The target is alpha-acetolactate decarboxylase from Acinetobacter, or possibly one domain of it: MSKIYQFSTIGALMSGYFYPDQNVSSVCSCSSIGLGCSERLNAELTILDGTPYTATAEQPIQVGTSNLHVPFYQVTDFDNYQEYTLAEATQDTLDQVVEKIIPLRNNFIALKIKAHFNELVLRRPYPSEKMRQIEEISDNQEVAKYKDISGYLIGFWTPEIFGRISVPGFHVHFLNDDLTISGHVLSYHFSSADLYIEEKRTIEIMNPNTNQFKDLDIDLESLDELVSKVEK

The starting design is a minibinder of 77 residues: MFYEVWIGKKRARVEILSDDDKTVILLIFVKLKDGRIRRTLLLIEKPSKVEINRSTLRRLLSGYKFDDNGRLVRRKR

Predicted structure:
């Protein structure tokens, strides 16, 4: 039974833990899917079939190296999924449909959705050499709108009770079929799709083992709002 | 609840997963030539007064949709 492998937490990431730390390839197999970010939140990370891809406003996709060290990822082997065909859906209706197959309240879900998207909106960061405050990064990202684009949504459902550990709700990234475009997904619309979906009963969290992490001050009172602002 | 309907040459088994005042969610099973079962999830918008039965399902699966008055009309191409 496979698990979600997670490095760090959304709490640590939102509190400024943006260092190149864990090699994402250490948890990837040829069946792995996943997502995360690069150092300094400079790129979105997406993993399909074990291969990492990064996306920035300057380079909408680039193949990651075997030595890509990141501050945060979620990765899972995706071998034991159920397969469905979806009719028309958007980001606002997907949970209604998925809930009828797998209860969303208490468990994690990994999913991949292959579709032709009538509309798709992505977000990609502008990279910087300087360490920035999270508000500056969040306020200055590229929002890219596409029509008639084919590819994959890849990501996870996180139940609300784990919302300080991982991004609550559906958190998905996109890769197009031609491997020229990737990014964090804000919204989408498709008329039909192939859904690959697997309930994950186990998450394994590896925290950083650095002084930067051990000394990190995480403000739990503001965390839920910050996660919503940055990741939604 | 299951309904069996024909969609052209194919026999489909349809389960109503939910039926509320705005939407219907269907799970549709079709046996493929290679023996696999294709499972399709379909969300349909509908007016709250509309009853879902075998006749309604056959038309919805055959290229119809509800209009604002709850009548079945063909989808536009």
């Amino acid at each position: 039974m496979s698990k979600i492998y997670q490095f760090s937490t959304i709490g640590a990431l939102m509190s400024g833990y943006f260092y190149p730390d864990q090699n994402v390839s250490s948890v990837c197999s040829c069946s792995s899917i996943g997502l995360g970010c690069s150092e300094r939140l400079n790129a979105e990370l997406t993993i399909l079939d074990g291969t990492p891809y990064t996306a920035t406003a300057e380079q909408p996709i680039q193949v990651g190296t075997s030595n890509l060290h990141v501050p945060f990822y979620q990765v899972t082997d995706f071998d034991n999924y159920q397969e469905y065909t979806l009719a028309e859906a958007t980001q606002d209706t997907l949970d209604q449909v998925v809930e009828k197959i797998i209860p969303l309240r208490n468990n994690f879900i990994a999913l991949k959705i292959k579709a032709h998207f009538n509309e798709l909106v992505l977000r990609r960061p502008y990279p910087s050499e300087k360490m920035r405050q999270i508000e500056e990064i969040s306020d200055n990202q590229e929002v890219a709108k596409y029509k008639d684009i084919s590819g994959y949504l890849i990501g996870f459902w996180t139940p609300e009770i784990f919302g300080r550990i991982s991004v609550p709700g559906f958190h998905v990234h996109f890769l197009n079929d031609d491997l020229t475009i990737s990014g964090h997904v804000l919204s989408y619309h498709f008329s039909s799709a192939d859904l690959y979906i697997e309930e994950k009963r186990t998450i394994e969290i590896m925290n950083p083992n650095t002084n930067q992490f051990k000394d990190l001050d995480i403000d739990l009172e503001s965390l839920d709002e910050l996660v919503s602002k940055v990741e939604k | 609840m299951f309904y069996e309907v024909w969609i052209g040459k194919k026999r489909a088994r349809v389960e109503i997963l939910s039926d509320d005042d705005k939407t219907v969610i269907l799970l549709i099973f079709v046996k493929l030539k290679d023996g696999r079962i294709r499972r399709t999830l379909l969300l349909i918008e509908k007016p709250s007064k509309v009853e879902i039965n075998r006749s309604t399902l056959r038309r919805l699966l055959s290229g119809y949709k509800f209009d604002d008055n709850g009548r079945l009309v063909r989808r536009k191409r």

The site pairs a strand with a helix. The target's strand runs from Q82 to L86 and leads into a loop at A87, while the helix presents Q96, V97, K100 and I101. The binder lays its fourth strand alongside the target's, with backbone hydrogen bonds from binder R39 to target T85 and from binder L41 to target T85 and A87.

The structures, and the direction of every shift in binding, are computed predictions that no measurement has confirmed. Each design is made from the best one so far, called the parent, and is compared with it.

## Design 1: S18Y/I25L

Binder S18, on the second strand, rests against target K100, and I25, on the third, lies against target Q96 and K100. The S18Y/I25L variant is set against the parent, and its predicted binding is inferior.

The variant cannot be placed reliably on the target, so its contacts are unknown. Tyrosine may be too bulky, or leucine's different branching may fit the helix less well. Neither change is kept.

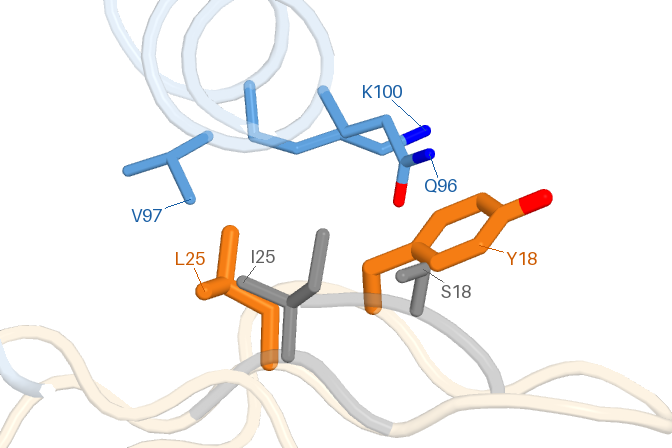
S18Y and I25L near target Q96, V97 and K100, with old side chains in gray, new ones in orange and target residues in blue. Throughout, dashed lines are the polar contacts of just the one model drawn; the text follows the consensus of the predictions, so the two can differ.

## Design 2: T56V

T56 sits in the binder's helix and has no steady contact with the target. Valine replaces its hydroxyl with a methyl group. From what the model says, T56V likely has little or no effect on binding.

The variant's pose is uncertain, but a neutral result is plausible for a swap of similar shapes away from the interface. The parent stays.

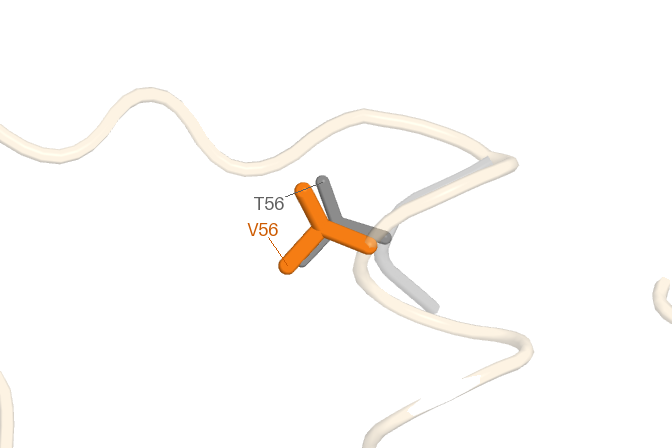
T56V, with no target residue near enough to be drawn.

## Design 3: I25V/L27Q

Both positions are on the binder's third strand, where I25 touches target Q96 and K100 and L27 meets target Y84. What I25V/L27Q is predicted to do to binding, relative to the parent, is reduce it.

No dependable pose emerges. Valine offers the helix one carbon fewer, and glutamine brings a polar amide toward an aromatic residue, so either could weaken nonpolar packing. Both changes are dropped.

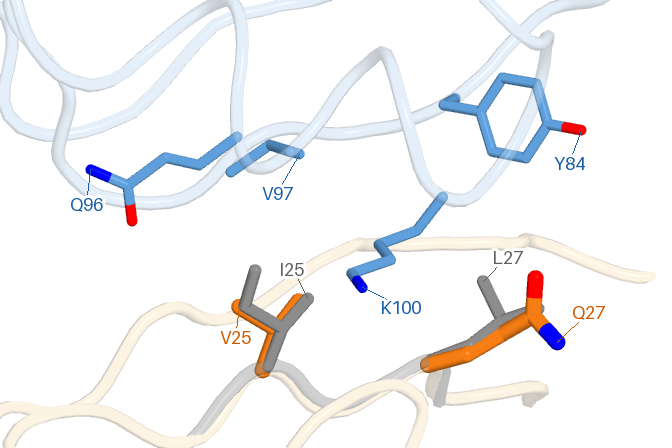
I25V and L27Q laid onto the parent's pose, with target Y84, Q96, V97 and K100.

## Design 4: L17S/L27N

Binder L17 lies against target K100, and binder L27 against target Y84. When L17S/L27N is introduced into the parent, computed binding declines.

The new contacts cannot be read with confidence. A lysine's hydrocarbon stem and a tyrosine's ring both make good partners for leucine, and small polar residues probably cover them poorly. The parent keeps both leucines.

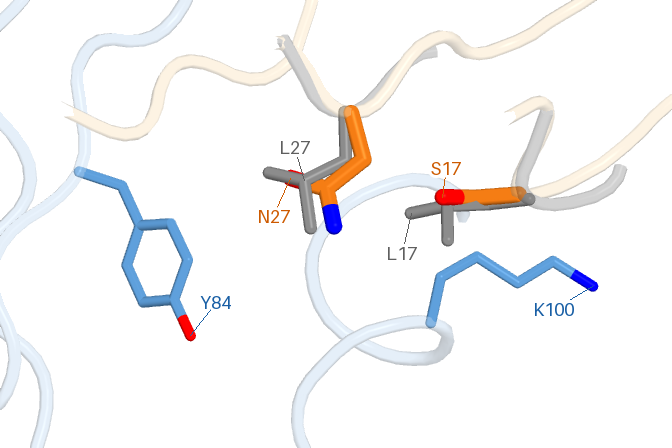
L17S and L27N superimposed on the parent's pose, beside target Y84 and K100.

## Design 5: L41D/L43I

On the binder's fourth strand, L41 nestles among target Y84, L86, V97 and I101, while L43 touches target Q96 and V97. Set against the parent, L41D/L43I is inferior in modelled binding.

The model finds no convincing placement. Aspartate is the likelier culprit, since burying a charge among nonpolar side chains is costly, but its effect is not separated from that of L43I. Neither is carried forward.

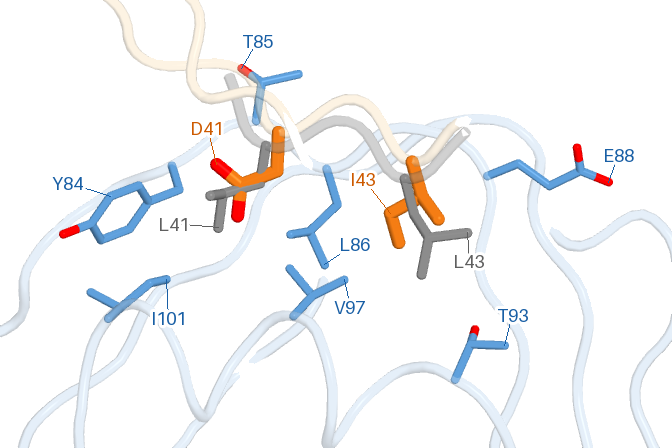
L41D and L43I laid onto the parent's pose, with target Y84, T85, L86, E88, T93, V97 and I101.

## Design 6: I25M/R38F

Binder I25 contacts target Q96 and K100, whereas R38, on the fourth strand, only grazes target T85. According to the model, I25M/R38F likely diminishes binding.

The pose is again unresolved. Flexible methionine may fit the helix less snugly than isoleucine, or phenylalanine may be ill suited beside a polar threonine. The starting design remains the parent.

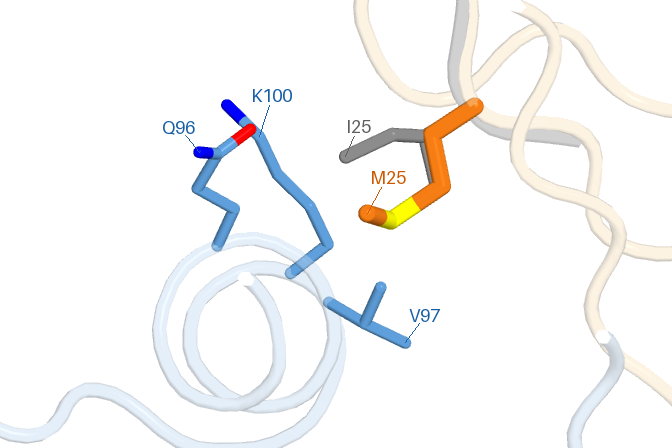
I25M superimposed on the parent's pose, near target Q96, V97 and K100.

## Design 7: R13E/L42A

R13, on the binder's second strand, makes no steady target contact, and L42, on the fourth, leans on target A87. What R13E/L42A does to predicted binding is improve it greatly.

E13 still has no steady partner on the target, and A42 only brushes A87, so the contacts do not explain the gain. A smaller side chain might let the paired strands settle together, or the charge reversal might help the fold or the overall electrostatics. This design becomes the parent, with both changes.

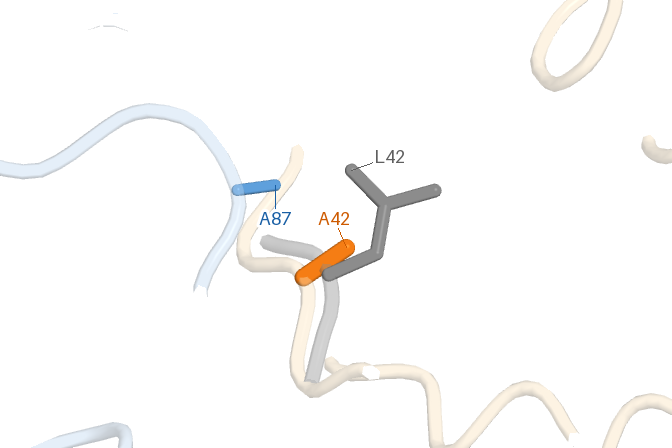
L42A beside target A87.

## Design 8: I25S/L43M

Both binder residues face the target's helix, I25 at Q96 and K100, and L43 at Q96 and V97. When I25S/L43M is introduced into the new parent, predicted binding declines sharply.

S25 keeps K100 but loses Q96, while M43 keeps its partners and adds target T93. Elsewhere, binder S18 and T40 gain hydrogen bonds to target K100 and T85 respectively, and binder R71 forms a salt bridge with target D194. More contacts need not make a better design: these may fail to repay the loss of isoleucine's nonpolar bulk. Both changes are discarded.

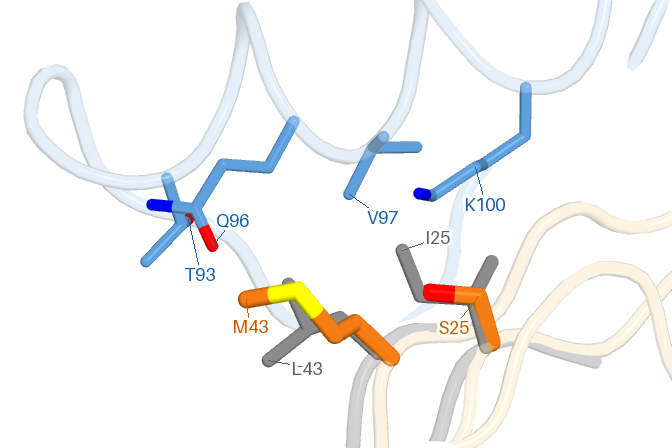
I25S and L43M with target T93, Q96, V97 and K100.

## Design 9: I25F

Here binder I25, which lies against target Q96 and K100, changes alone. Compared with the parent, I25F is far inferior in computed binding.

There is no trustworthy pose, but the loss belongs to this one position. Being hydrophobic is evidently not enough, and a rigid ring may be too large for the space against the helix. Isoleucine stays.

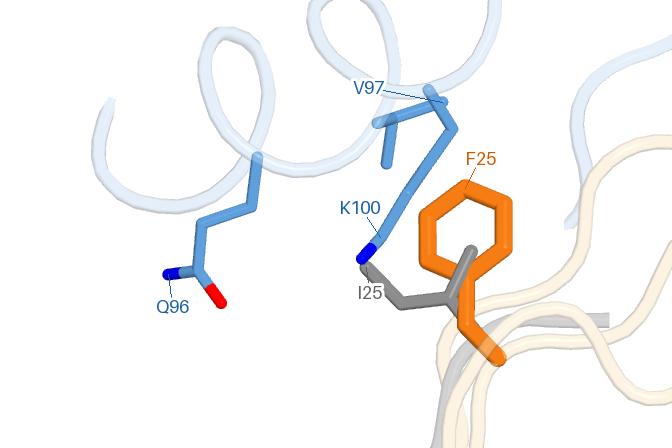
I25F near target Q96, V97 and K100.

## Design 10: R38N/A42S

In the current parent, binder R38 rests on target T85, and binder A42 lightly touches target A87. From what the model says, R38N/A42S likely diminishes binding.

N38 makes a hydrogen bond to T85, and S42 still only skims A87. The new bond may be worth less than the packing of arginine's long side chain, since it must compete with water, though serine could also contribute. The parent is unchanged.

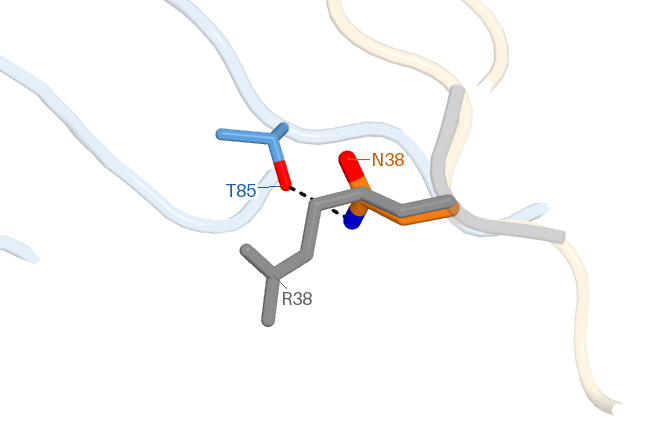
R38N beside target T85.

## Design 11: I25S/L43R

Binder I25 and L43 together cover Q96, V97 and K100 on the target's helix. The predicted effect of I25S/L43R, relative to the parent, is to reduce binding greatly.

The variant has no reliable placement. Serine removes nonpolar surface, and arginine would bring a positive charge near nonpolar V97 and like-charged K100. Either could do harm, and neither is kept.

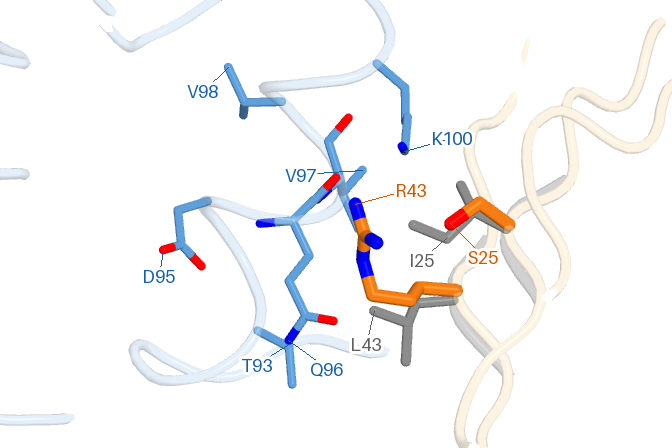
I25S and L43R laid onto the parent's pose, with target T93, D95, Q96, V97, V98 and K100.

## Design 12: T23Y/L41M

T23, on the binder's third strand, just reaches target Q96, while binder L41 sits among target Y84, L86, V97 and I101. With T23Y/L41M introduced into the parent, modelled binding declines.

Y23 now lies against Q96. M41 retains leucine's partners and backbone hydrogen bonds and also reaches target K100, so the contacts offer no clear explanation. Methionine may cost more to hold still, or tyrosine may fit awkwardly. Both changes are dropped.

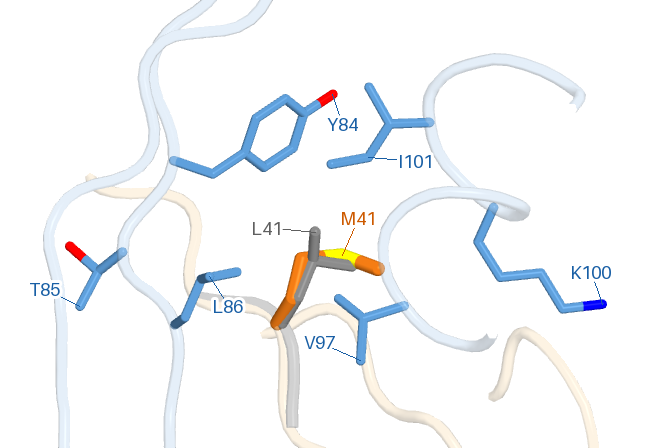
L41M among target Y84, T85, L86, V97, K100 and I101.

## Design 13: G63A

G63 lies in the binder's helix, without steady target contact. The G63A variant is set against the parent, and its predicted binding is far superior.

A63 makes no steady contact either, but R71, on the binder's sixth strand, now touches target S192 and forms a salt bridge with target D194. Alanine favors a helix more than glycine does, so it may steady the fold and help position that strand. The same bridge appears in design 8, so it does not guarantee a gain. G63A joins the parent.

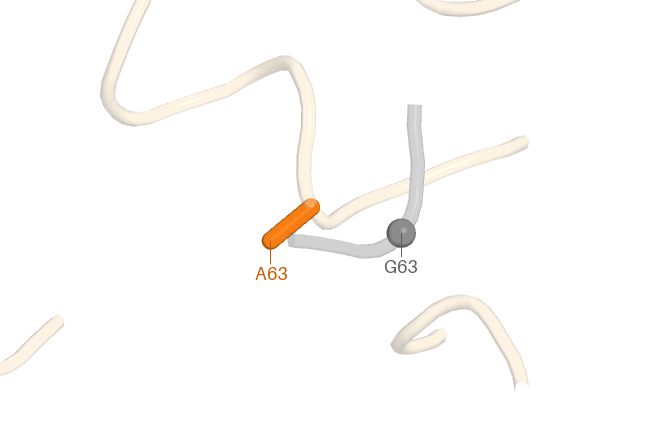
G63A, with no target residue close enough to show.

## Design 14: L41W

Binder L41 occupies the space between Y84 and L86 on the target's strand and V97 and I101 on its helix. The model indicates that L41W likely diminishes binding by a wide margin.

No credible pose is found. Tryptophan probably overfills the space, which could also pry apart the backbone hydrogen bonds at this position. Leucine stays.

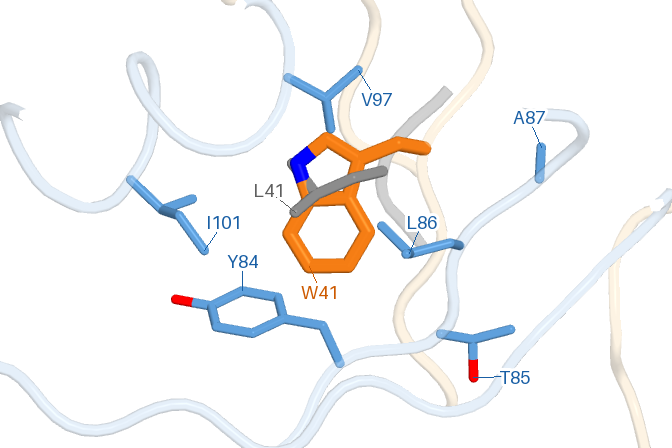
L41W superimposed on the parent's pose, with target Y84, T85, L86, A87, V97 and I101.

## Design 15: E4R

E4, on the binder's first strand, has no lasting contact with the target. What E4R does to predicted binding is essentially nothing.

R4 does not engage the target either, which probably explains why reversing the charge matters so little. The change is not carried forward.

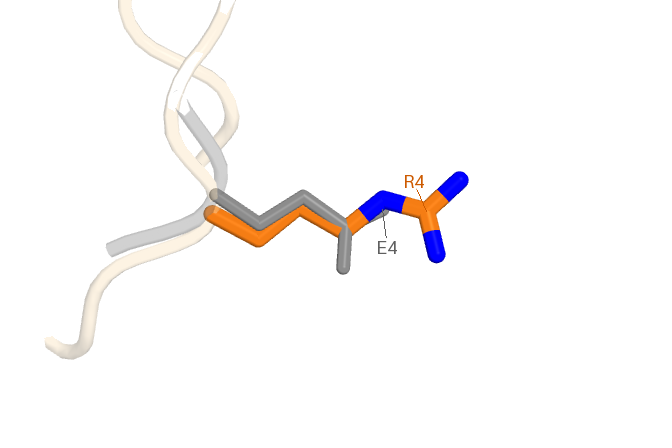
E4R, with no target residue within drawing distance.

## Design 16: W6Q/R71Y

W6, on the binder's first strand, has no steady target contact, while binder R71 touches target S192 and pairs with target D194. When W6Q/R71Y is introduced into the parent, computed binding improves.

Q6 remains off the interface. Y71 lies against target T85, S192 and D194, with a hydrogen bond to D194 in place of the salt bridge. Binder T40 trades its packing against target T85 for a hydrogen bond and now touches target L86. Tyrosine plausibly suits this spot by offering both a broad ring and a polar tip, although W6Q may share the credit. Both changes are kept.

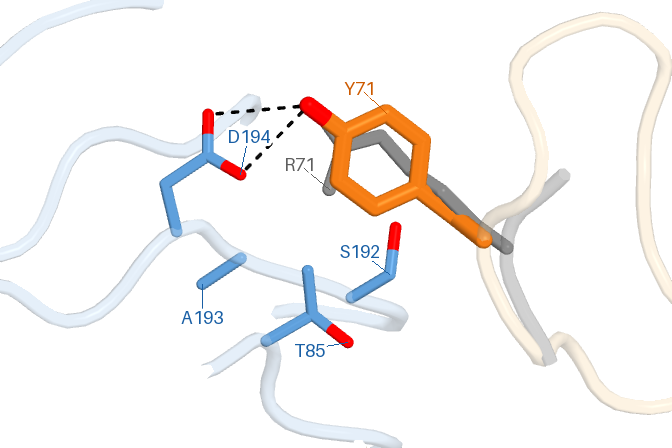
R71Y with target T85, S192, A193 and D194.

## What the target wants

The best design overall is design 16, which carries W6Q/R13E/L42A/G63A/R71Y: MFYEVQIGKKRAEVEILSDDDKTVILLIFVKLKDGRIRRTLALIEKPSKVEINRSTLRRLLSAYKFDDNGYLVRRKR

It is predicted to bind far better than the start, and its interface is modelled with confidence.

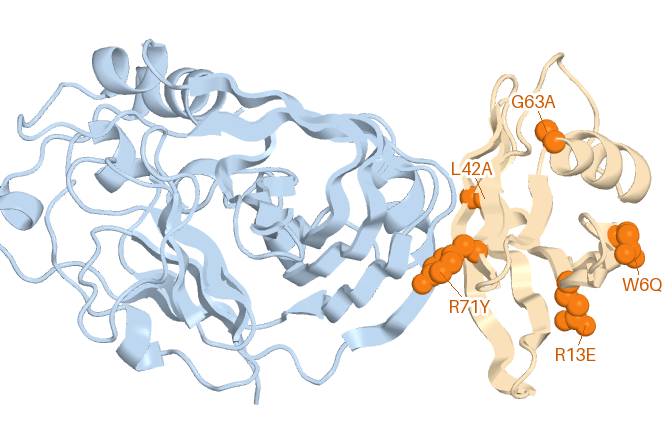
The whole final complex, with the target in pale blue, the binder in pale orange and side chains that differ from the start as orange spheres.

The predictions favor a binder that pairs a strand with the target's backbone at T85 and A87 and covers the neighboring surface with medium-sized aliphatic side chains. Binder L41 fills the space among target Y84, L86, V97 and I101, and binder I25 fits against target Q96 and K100. Every design that replaces either one fares worse. Leucines at binder positions 17, 27 and 43 complete the patch, though the evidence for them comes only from paired changes.

Around this core, the favored design uses side chains with polar groups. Binder R38 and T40 meet target T85, and binder Y71 hydrogen bonds to target D194. Binder R39 bonds to the backbone of target E83, and binder R74 forms a salt bridge with target E88, though no change tests R39, T40 or R74. The predictions also favor alanine at binder position 63, away from the interface, and alanine at 42 together with glutamate at 13.

They argue against large aromatic rings at binder positions 25 and 41 and, less directly, against polar or charged residues in the aliphatic patch, even when new contacts appear elsewhere.